Designing an antibody Fv against Immunity protein 48

The target is Immunity protein 48 from Paenibacillus.

Target sequence: MEQLTEITEFADRLFDLIEIPFTETTELERQLIAAFSFGAVMAVAVRDDLDQPQTHALTIAMLMRTFQYSEHQAAAFAHDLIQATDRDHHPTMNAIIHRGINGHYEYVNEEMEDLRQNLLDILNLLSE

Starting Fv, with VH and VL each numbered sequentially: VH: EVQLVQSGAEVKKPGSSVKVSCKASGGTLNLIAVSWVRQAPGQGLEWMGVIVSFAFFTDYAQKFQGRVTITADESTSTAYMELSSLRSEDTAVYYCARLKKIDRQLVIFYWGQGTLVTVSS VL: NFMLTQPHSVSESPGKTVTISCTRSSGSITSGSVQWYQQRPGSAPTTVIYRNSDRPSGVPDRFSGSIDSSSNSASLTISGLKTEDEADYYCQSGERNSDYMVFGGGTKLTVL

Computed backbone of the complex, before any changes:
């Protein structure tokens, strides 16, 4: 309940920091920002001792509320994100999630320029 | 130097499937973004779809939705395109093309050598 | 979606300059960047222009690209034509907030 508010405020702030409205992002950008934001879900889950069902529900709710995925899309994406917490399954996506864990730390400590650059590094993975 | 090496030519019967591979070499092998583009004999270039190998991202041209599946293996830097329910008009050279992100847009930068797929009775 | 229209063929003499047009049917040509590909007979395409006017390493500076918003078109200009420039040329564009790609129909360049 209050965890969802914290996580959606975190995710909404990311769009403000990069100065790109949600409606102007590409699907790839949305997936990368969502994976980064799942890092914040993981940080909150550890902080508040959430179990796996609670963490799963929180992830689905964030994906639907902030990223406007359907329930079916959000459930499928949440499953993939949770699998990516195992480094051997998706090593690059795992690294993005861990960047998001650090992003949550930057957010709660009001290190907004560091957070912005952290996210931009993710969004620029395929750049020249 | 980045190179894209595709699997060899194939001859297929109508109603079957084909799977073409595209392996990136000579660069960072874990991070690939690939489009598939085909060219029928004497015709122009036709976009089929895209995958980003490290993300859960694929998208397909509407014409091929339901018949095409694009996959990738991050560990081997290899992308695959599978086209099912083949017809004679699917006879074409199939290219993989490696993308870069430029100004928030995925742009084709390198092309594979092409794979001829012939569909005949 | 939109279409990109190119002339079917163009020809010009060695040493001269040719311009190949690429006109967008709906929406603005500026809604996405324009790329140009060269395809010699029997070969894979190669990228000669990206981001409207930039050249990949190894592409001669006699290849240039431009955008004309008033005619809703892009152009590839090849100066100092050489016989090795004889090829098919394709423009390609899309939208910044989408990942689909649209190719022009292609232009056969003949160097006489």
């Amino acid at each position: 309940m209050e965890q969802l508010t914290e996580i959606t405020e975190f995710a909404d702030r990311l769009f403000d920091l990069i100065e790109i409205p949600f409606t102007e992002t590409t699907e790839l950008e949305r997936q990368l920002i969502a994976a980064f934001s799942f890092g914040a879900v993981m940080a909150v889950a550890v902080r508040d001792d959430l179990d796996q069902p609670q963490t799963h529900a929180l992830t689905i709710a964030m994906l639907m509320r902030t990223f406007q995925y359907s329930e079916h899309q959000a459930a499928a994406f949440a499953h993939d994100l949770i699998q990516a917490t195992d480094r051997d399954h998706h090593p690059t996506m795992n690294a993005i999630i861990h960047r998001g864990i650090n992003g949550h730390y930057e957010y709660v400590n009001e290190e907004m320029e560091d957070l912005r650059q952290n996210l931009l590094d993710i969004l620029n993975l395929l750049s020249e | 130097e980045v190179q894209l090496v595709q699997s060899g030519a194939e001859v297929k019967k109508p109603g079957s499937s084909v799977k073409v591979s595209c392996k990136a070499s000579g660069g960072t092998l874990n991070l690939i973004a690939v489009s598939w583009v085909r060219q029928a004999p004497g015709q122009g270039l036709e976009w089929m779809g895209v995958i980003v190998s490290f993300a859960f991202f694929t998208d397909y041209a509407q014409k091929f939705q339901g018949r095409v599946t694009i996959t990738a293996d991050e560990s081997t830097s290899t992308a695959y395109m599978e086209l099912s329910s083949l017809r004679s008009e699917d006879t074409a050279v199939y290219y993989c093309a490696r993308l870069k992100k430029i100004d928030r847009q995925l742009v084709i930068f390198y092309w594979g050598q092409g794979t001829l797929v012939t569909v005949s009775s | 979606n939109f279409m990109l229209t190119q002339p079917h063929s163009v020809s010009e003499s060695p040493g001269k300059t040719v311009t190949i047009s690429c006109t967008r049917s709906s929406g603005s040509i500026t809604s996405g960047s324009v790329q140009w590909y060269q395809q010699r007979p029997g070969s894979a395409p190669t990228t000669v222009i990206y981001r409207n006017s930039d050249r990949p390493s190894g592409v001669p500076d006699r290849f240039s690209g431009s955008i004309d918003s008033s005619s809703n078109s892009a152009s590839l200009t090849i100066s100092g034509l050489k016989t090795e420039d004889e090829a098919d040329y394709y423009c390609q564009s899309g939208e910044r907030n989408s990942d689909y790609m649209v190719f022009g129909g292609g232009t056969k360049l003949t160097v006489l």

Every structure and outcome here is a computed prediction, and none is a measurement.

Q: The first mutant makes VL P56L in CDR-L2 and VL G94S in CDR-L3, where neither original residue holds a target contact. Does it lose predicted affinity against the starting design, our initial reference?

A: No, it gains predicted affinity and becomes the reference. Neither new residue steadily touches the target, but VH Lys100 forms a salt bridge with target Glu128. The benefit may be indirect and could come from either change.

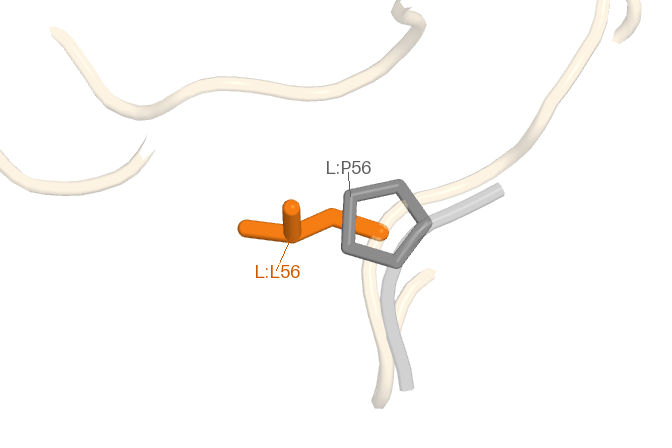
VL P56L, with no target residue near enough to draw; close-ups show old side chains in gray, new ones in orange and target residues in blue. Throughout, dashed lines are the polar contacts of just the one model drawn; only those that persist from model to model count as bonds in the text.

Q: In CDR-H2, VH Val52 lies against target Leu28 and Leu126, and VH Phe56 against target Asp80, Ala84, His90 and Met93. Do V52I and F56Y reduce predicted affinity?

A: Yes, predicted affinity decreases, so the reference stays. The binder shifts: its Ile52 meets target Glu27 and Leu28 but misses Leu126, and its Tyr56 only grazes Asp80. The larger side chains may fit poorly.

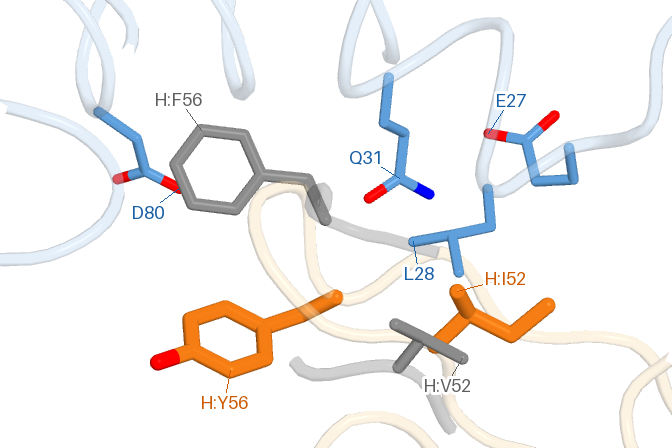
VH V52I and F56Y near target Glu27, Leu28, Gln31 and Asp80, with the old binder overlaid on the new pose.

Q: VH Leu31 in CDR-H1 rests on target Leu125, while VL Asn97 in CDR-L3 skims target Thr23 through Thr26. Is VH L31N with VL N97G predicted to bind more strongly, more weakly or the same?

A: More weakly, by prediction, and both changes are dropped. VH Asn31 hydrogen-bonds to target Thr92, and VL Gly97 brushes target Thr25 through Glu27. The new polar bond may not repay the lost hydrophobic packing.

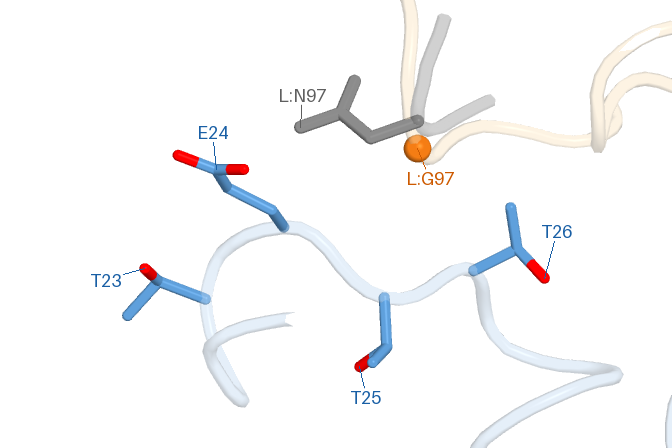
VL N97G beside target Thr23, Glu24, Thr25 and Thr26.

Q: VH F54Y and F56Y add hydroxyls to two CDR-H2 rings. Phe54 contacts target Leu32, Thr92, Leu125 and Leu126, and Phe56 the patch around target Met93. Does this mutant lose predicted affinity?

A: Yes, much predicted affinity is lost, and the reference stands. Both rings keep most of their partners, although VH Tyr56 loses target Ala84 and VH Val52 loses target Leu126. Contacts alone hardly explain so large a drop. Burying hydroxyls without hydrogen-bond partners is a plausible cost.

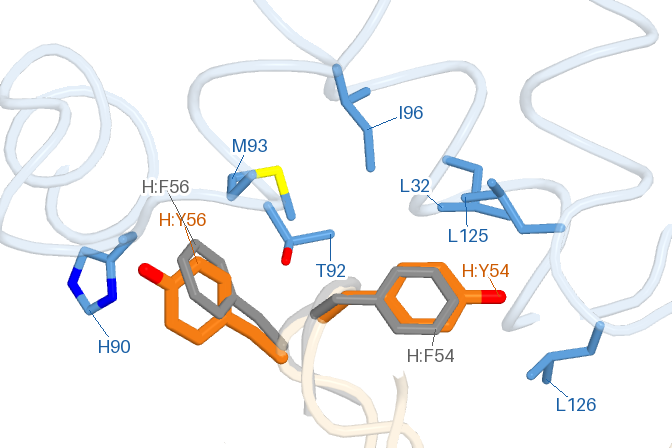
VH F54Y and F56Y among target Leu32, His90, Thr92, Met93, Leu125 and Leu126.

Q: VH Arg104 in CDR-H3 touches target Ile20, hydrogen-bonds to the Glu24 backbone and forms a salt bridge with Glu29. Does R104K reduce predicted affinity when paired with VH F56Q, which removes the ring beside target Met93?

A: Yes, predicted affinity falls sharply, and neither change is kept. The mutant cannot be placed reliably on the target, so its contacts are unknown. It may have weakened two anchors at once.

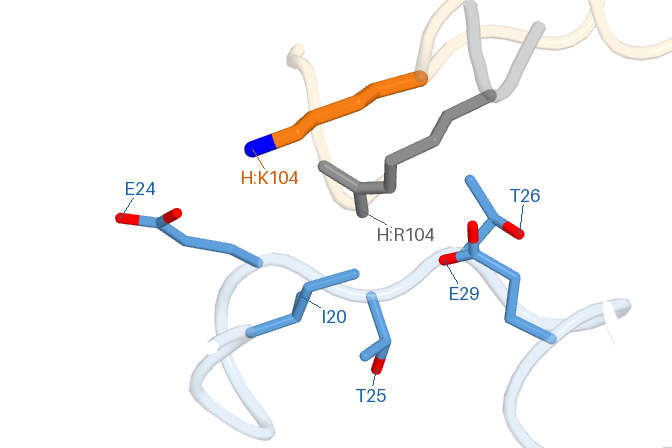
VH R104K with target Ile20, Glu24, Thr25, Thr26 and Glu29.

Q: VL D99E and Y100R replace CDR-L3 residues that have no lasting target contact. Where does the prediction put this mutant: stronger binder, weaker binder or no change?

A: Stronger predicted binder, and it becomes the reference. VL Glu99 hydrogen-bonds to target Thr26 and the Leu28 backbone and also leans on Leu28, while VL Arg100 finds no steady partner. Glutamate's extra methylene probably brings the carboxylate within reach, though the changes are not tested separately.

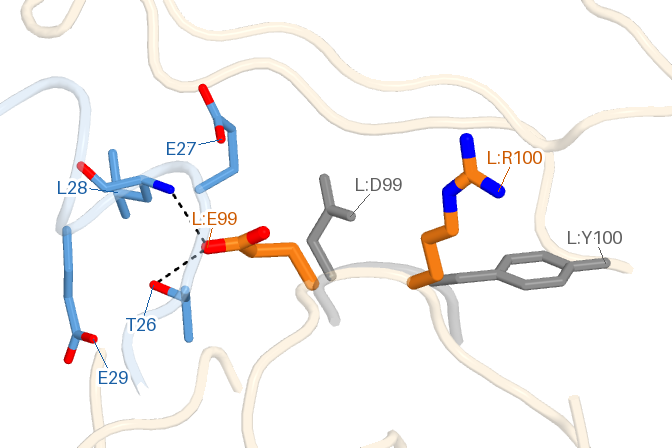
VL D99E and Y100R with target Thr26, Glu27, Leu28 and Glu29.

Q: VH V52A trims the valine touching target Leu28 and Leu126, and VL S98Y enlarges a CDR-L3 serine that grazes target Thr26. Does the mutant lose predicted affinity?

A: Yes, the predicted loss is large, so it is set aside. VH Ala52 scarcely reaches target Leu28, and VL Tyr98 has no stable contact. Together with the isoleucine mutant, this suggests that valine's size suits VH position 52, although both tests include another change.

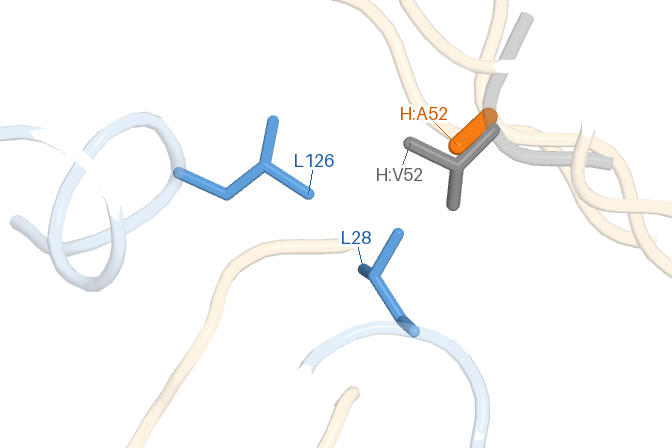
VH V52A with target Leu28 and Leu126.

Q: VH Lys101 in CDR-H3 hydrogen-bonds to the backbone of target Leu123 and holds Leu126 through packing and a backbone-to-backbone bond. Does K101Y, combined with VH F56Y at the target's Met93 patch, reduce predicted affinity?

A: Yes, predicted affinity drops greatly, and the reference remains. VH Tyr101 hydrogen-bonds to target Thr26 and Glu29 and touches Leu28 and Leu126, but both original bonds disappear. VH Tyr56 merely brushes target Asp80. The new contacts apparently cannot offset these losses.

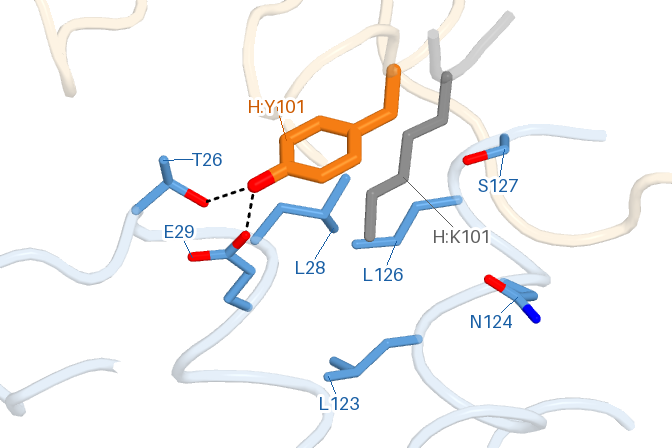
VH K101Y among target Thr26, Leu28, Glu29, Leu123 and Leu126.

Q: VH F54L replaces the ring now on target Thr92, Leu125 and Leu126, and VH K101M replaces the lysine bonded to target Leu123 and Leu126. Is predicted binding stronger, weaker or unchanged?

A: Predicted binding is far weaker, and the pair is discarded. VH Leu54 contacts target Leu32, Ile96, Leu125 and Leu126. VH Met101 still holds target Leu126 and adds a backbone bond to Ser127, but loses Leu123. Hydrophobicity alone may not substitute for the flat ring or the lysine's amine.

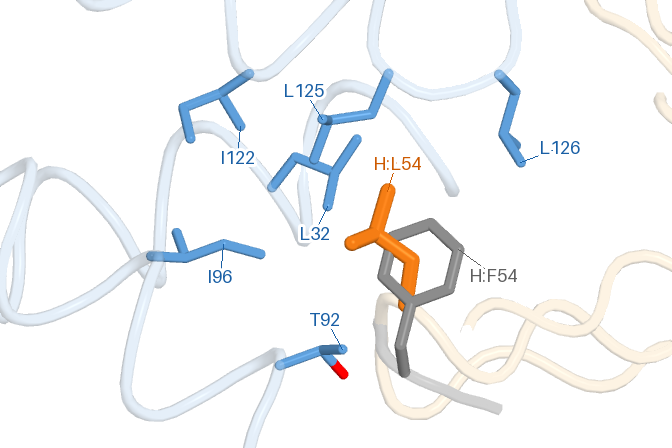
VH F54L among target Leu32, Thr92, Ile96, Leu125 and Leu126.

Q: VH K101L removes the amine from the lysine that engages target Leu123 and Leu126, while VH F56Y again alters the ring on target Met93. Does this mutant lose predicted affinity?

A: Yes, it is predicted to lose a great deal, leaving the reference in place. The binder moves, with VH Leu101 against target Thr26, Glu29 and Leu126 but making no hydrogen bonds to them. VH Tyr56 only skims target Gln31 and Asp80. Either change could be responsible.

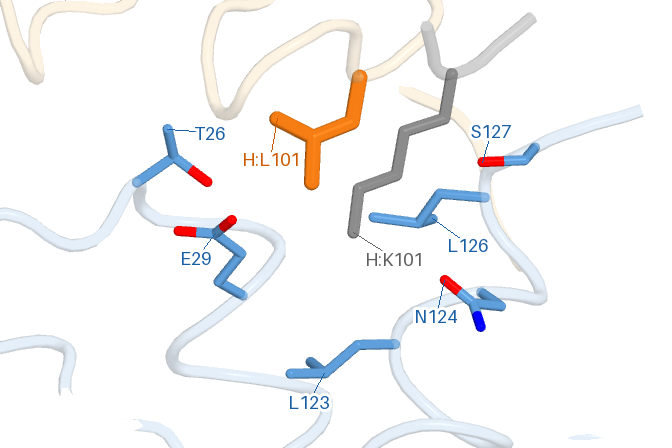
VH K101L near target Thr26, Glu29, Leu123 and Leu126.

Q: VH Asn30 in CDR-H1 and VL Gly32 in CDR-L1 make no consistent target contact. Do VH N30S and VL G32N reduce predicted affinity?

A: No, predicted affinity increases, and this becomes the reference. Neither new residue settles against the target, though VL Glu99 adds packing against target Thr26. The contacts offer little further explanation.

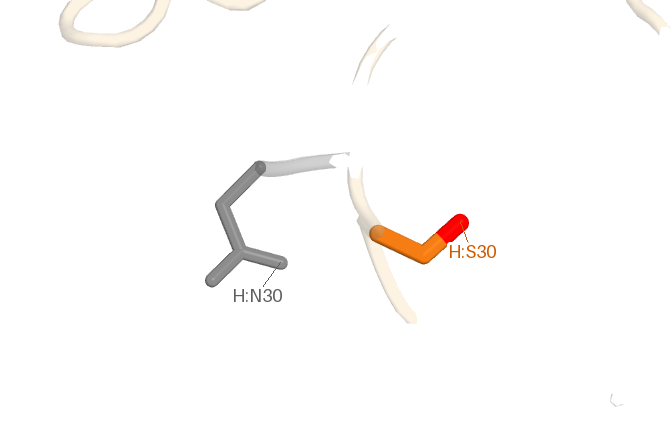
VH N30S, with the old binder overlaid on the new pose and no target residue near enough to draw.

Q: VH Phe54 now contacts target Thr92, Ile96, Leu125 and Leu126, and VH Lys100 in CDR-H3 lightly touches target Leu126 and Glu128. How would you sort VH F54I with K100F: stronger, weaker or unchanged predicted binding?

A: Much weaker in the prediction, so neither is retained. VH Ile54 trades target Ile96 for Leu32, and VH Phe100 rests on target Glu128. Nearby, VH Val52 loses target Leu126 and VH Phe56 loses target Ala84. Those same losses accompany tyrosine and leucine at VH position 54, suggesting that phenylalanine helps seat its neighbours.

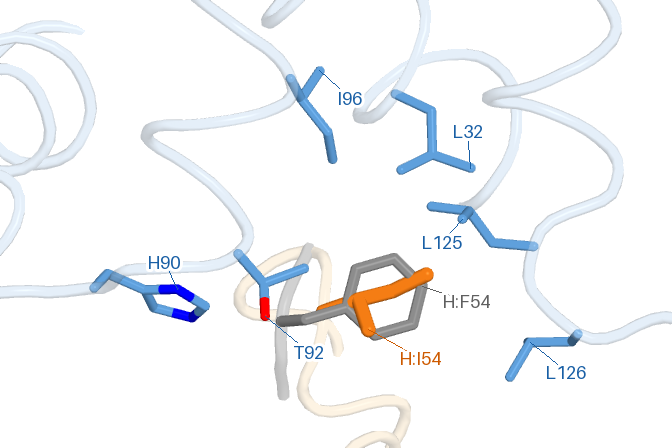
VH F54I among target Leu32, His90, Thr92, Ile96, Leu125 and Leu126.

Q: VH R104K replaces the arginine spanning target Ile20, Glu24 and Glu29, and VL S98L replaces the serine grazing target Thr26. Does this mutant lose predicted affinity?

A: Yes, predicted affinity falls steeply, and the reference holds. VH Lys104 keeps only the bond to the target's Glu24 backbone, while VH Lys101 takes up a salt bridge with target Glu29. Arginine's length and broad guanidinium group probably serve several partners at once, though the VL change may also cost something.

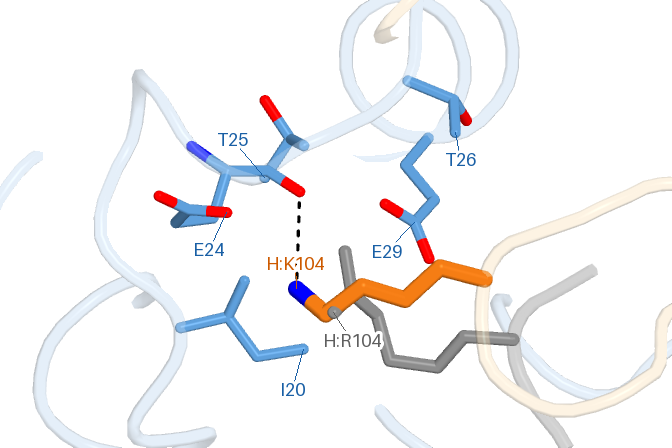
VH R104K beside target Ile20, Glu24, Thr25, Thr26 and Glu29.

Q: VH Ala55 in CDR-H2 touches target Leu32 and bonds through its backbone to target Gln31. VL Glu99 hydrogen-bonds to target Thr26 and the backbone of Glu27 and Leu28. Do VH A55L and VL E99Q reduce predicted affinity?

A: Yes, predicted affinity decreases, and both are dropped. VH Leu55 adds packing against target Leu28 and Gln31, but VL Gln99 loses the hydrogen bonds, and VH Asp59 approaches the like-charged target Glu27. A carboxylate probably suits the exposed backbone NH groups at the start of this target helix better than a neutral amide does.

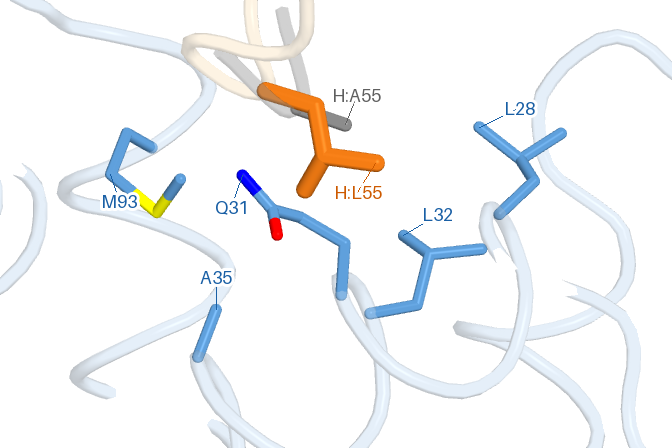
VH A55L near target Leu28, Gln31, Leu32, Ala35 and Met93.

The best design carries VH N30S and VL G32N, P56L, G94S, D99E and Y100R, and is predicted to bind far better than the start.

Its sequence: VH: EVQLVQSGAEVKKPGSSVKVSCKASGGTLSLIAVSWVRQAPGQGLEWMGVIVSFAFFTDYAQKFQGRVTITADESTSTAYMELSSLRSEDTAVYYCARLKKIDRQLVIFYWGQGTLVTVSS VL: NFMLTQPHSVSESPGKTVTISCTRSSGSITSNSVQWYQQRPGSAPTTVIYRNSDRLSGVPDRFSGSIDSSSNSASLTISGLKTEDEADYYCQSSERNSERMVFGGGTKLTVL

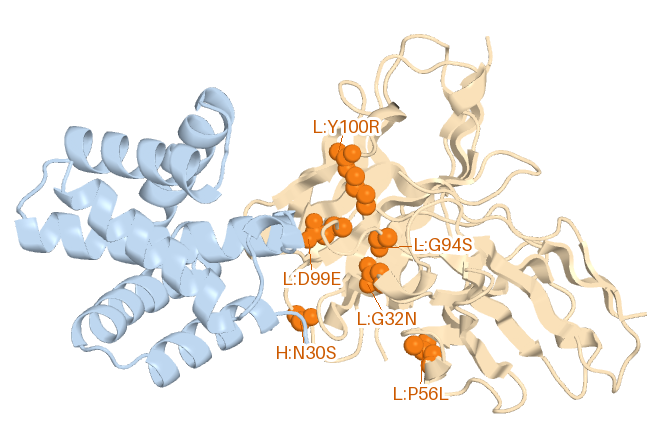
The final complex, with the target pale blue, the binder pale orange and side chains that differ from the start as orange spheres.

The predictions favor a closely fitted hydrophobic CDR-H2. VH Val52 covers target Leu28 and Leu126, VH Phe54 sits by target Ile96, Leu125 and Leu126, and VH Phe56 fills the patch around target Phe77, His90 and Met93. VH Leu31, Ala33, Ala55, Phe57 and Leu106 add packing around them.

Beside this core, they favor long charged side chains: VH Lys101 reaching the backbone of target Leu123, VH Arg104 pairing with target Glu29, and VL Glu99 bonding to target Thr26 through Leu28.

They disfavor mutants that replace VH Phe54 or Phe56, even with tyrosine, resize VH Val52, neutralize VH Lys101 or VL Glu99, or shorten VH Arg104 to lysine. Because changes come in pairs, each single-position lesson is an inference. Every predicted gain comes from leaving the existing anchors alone and changing residues that have no steady hold on the target.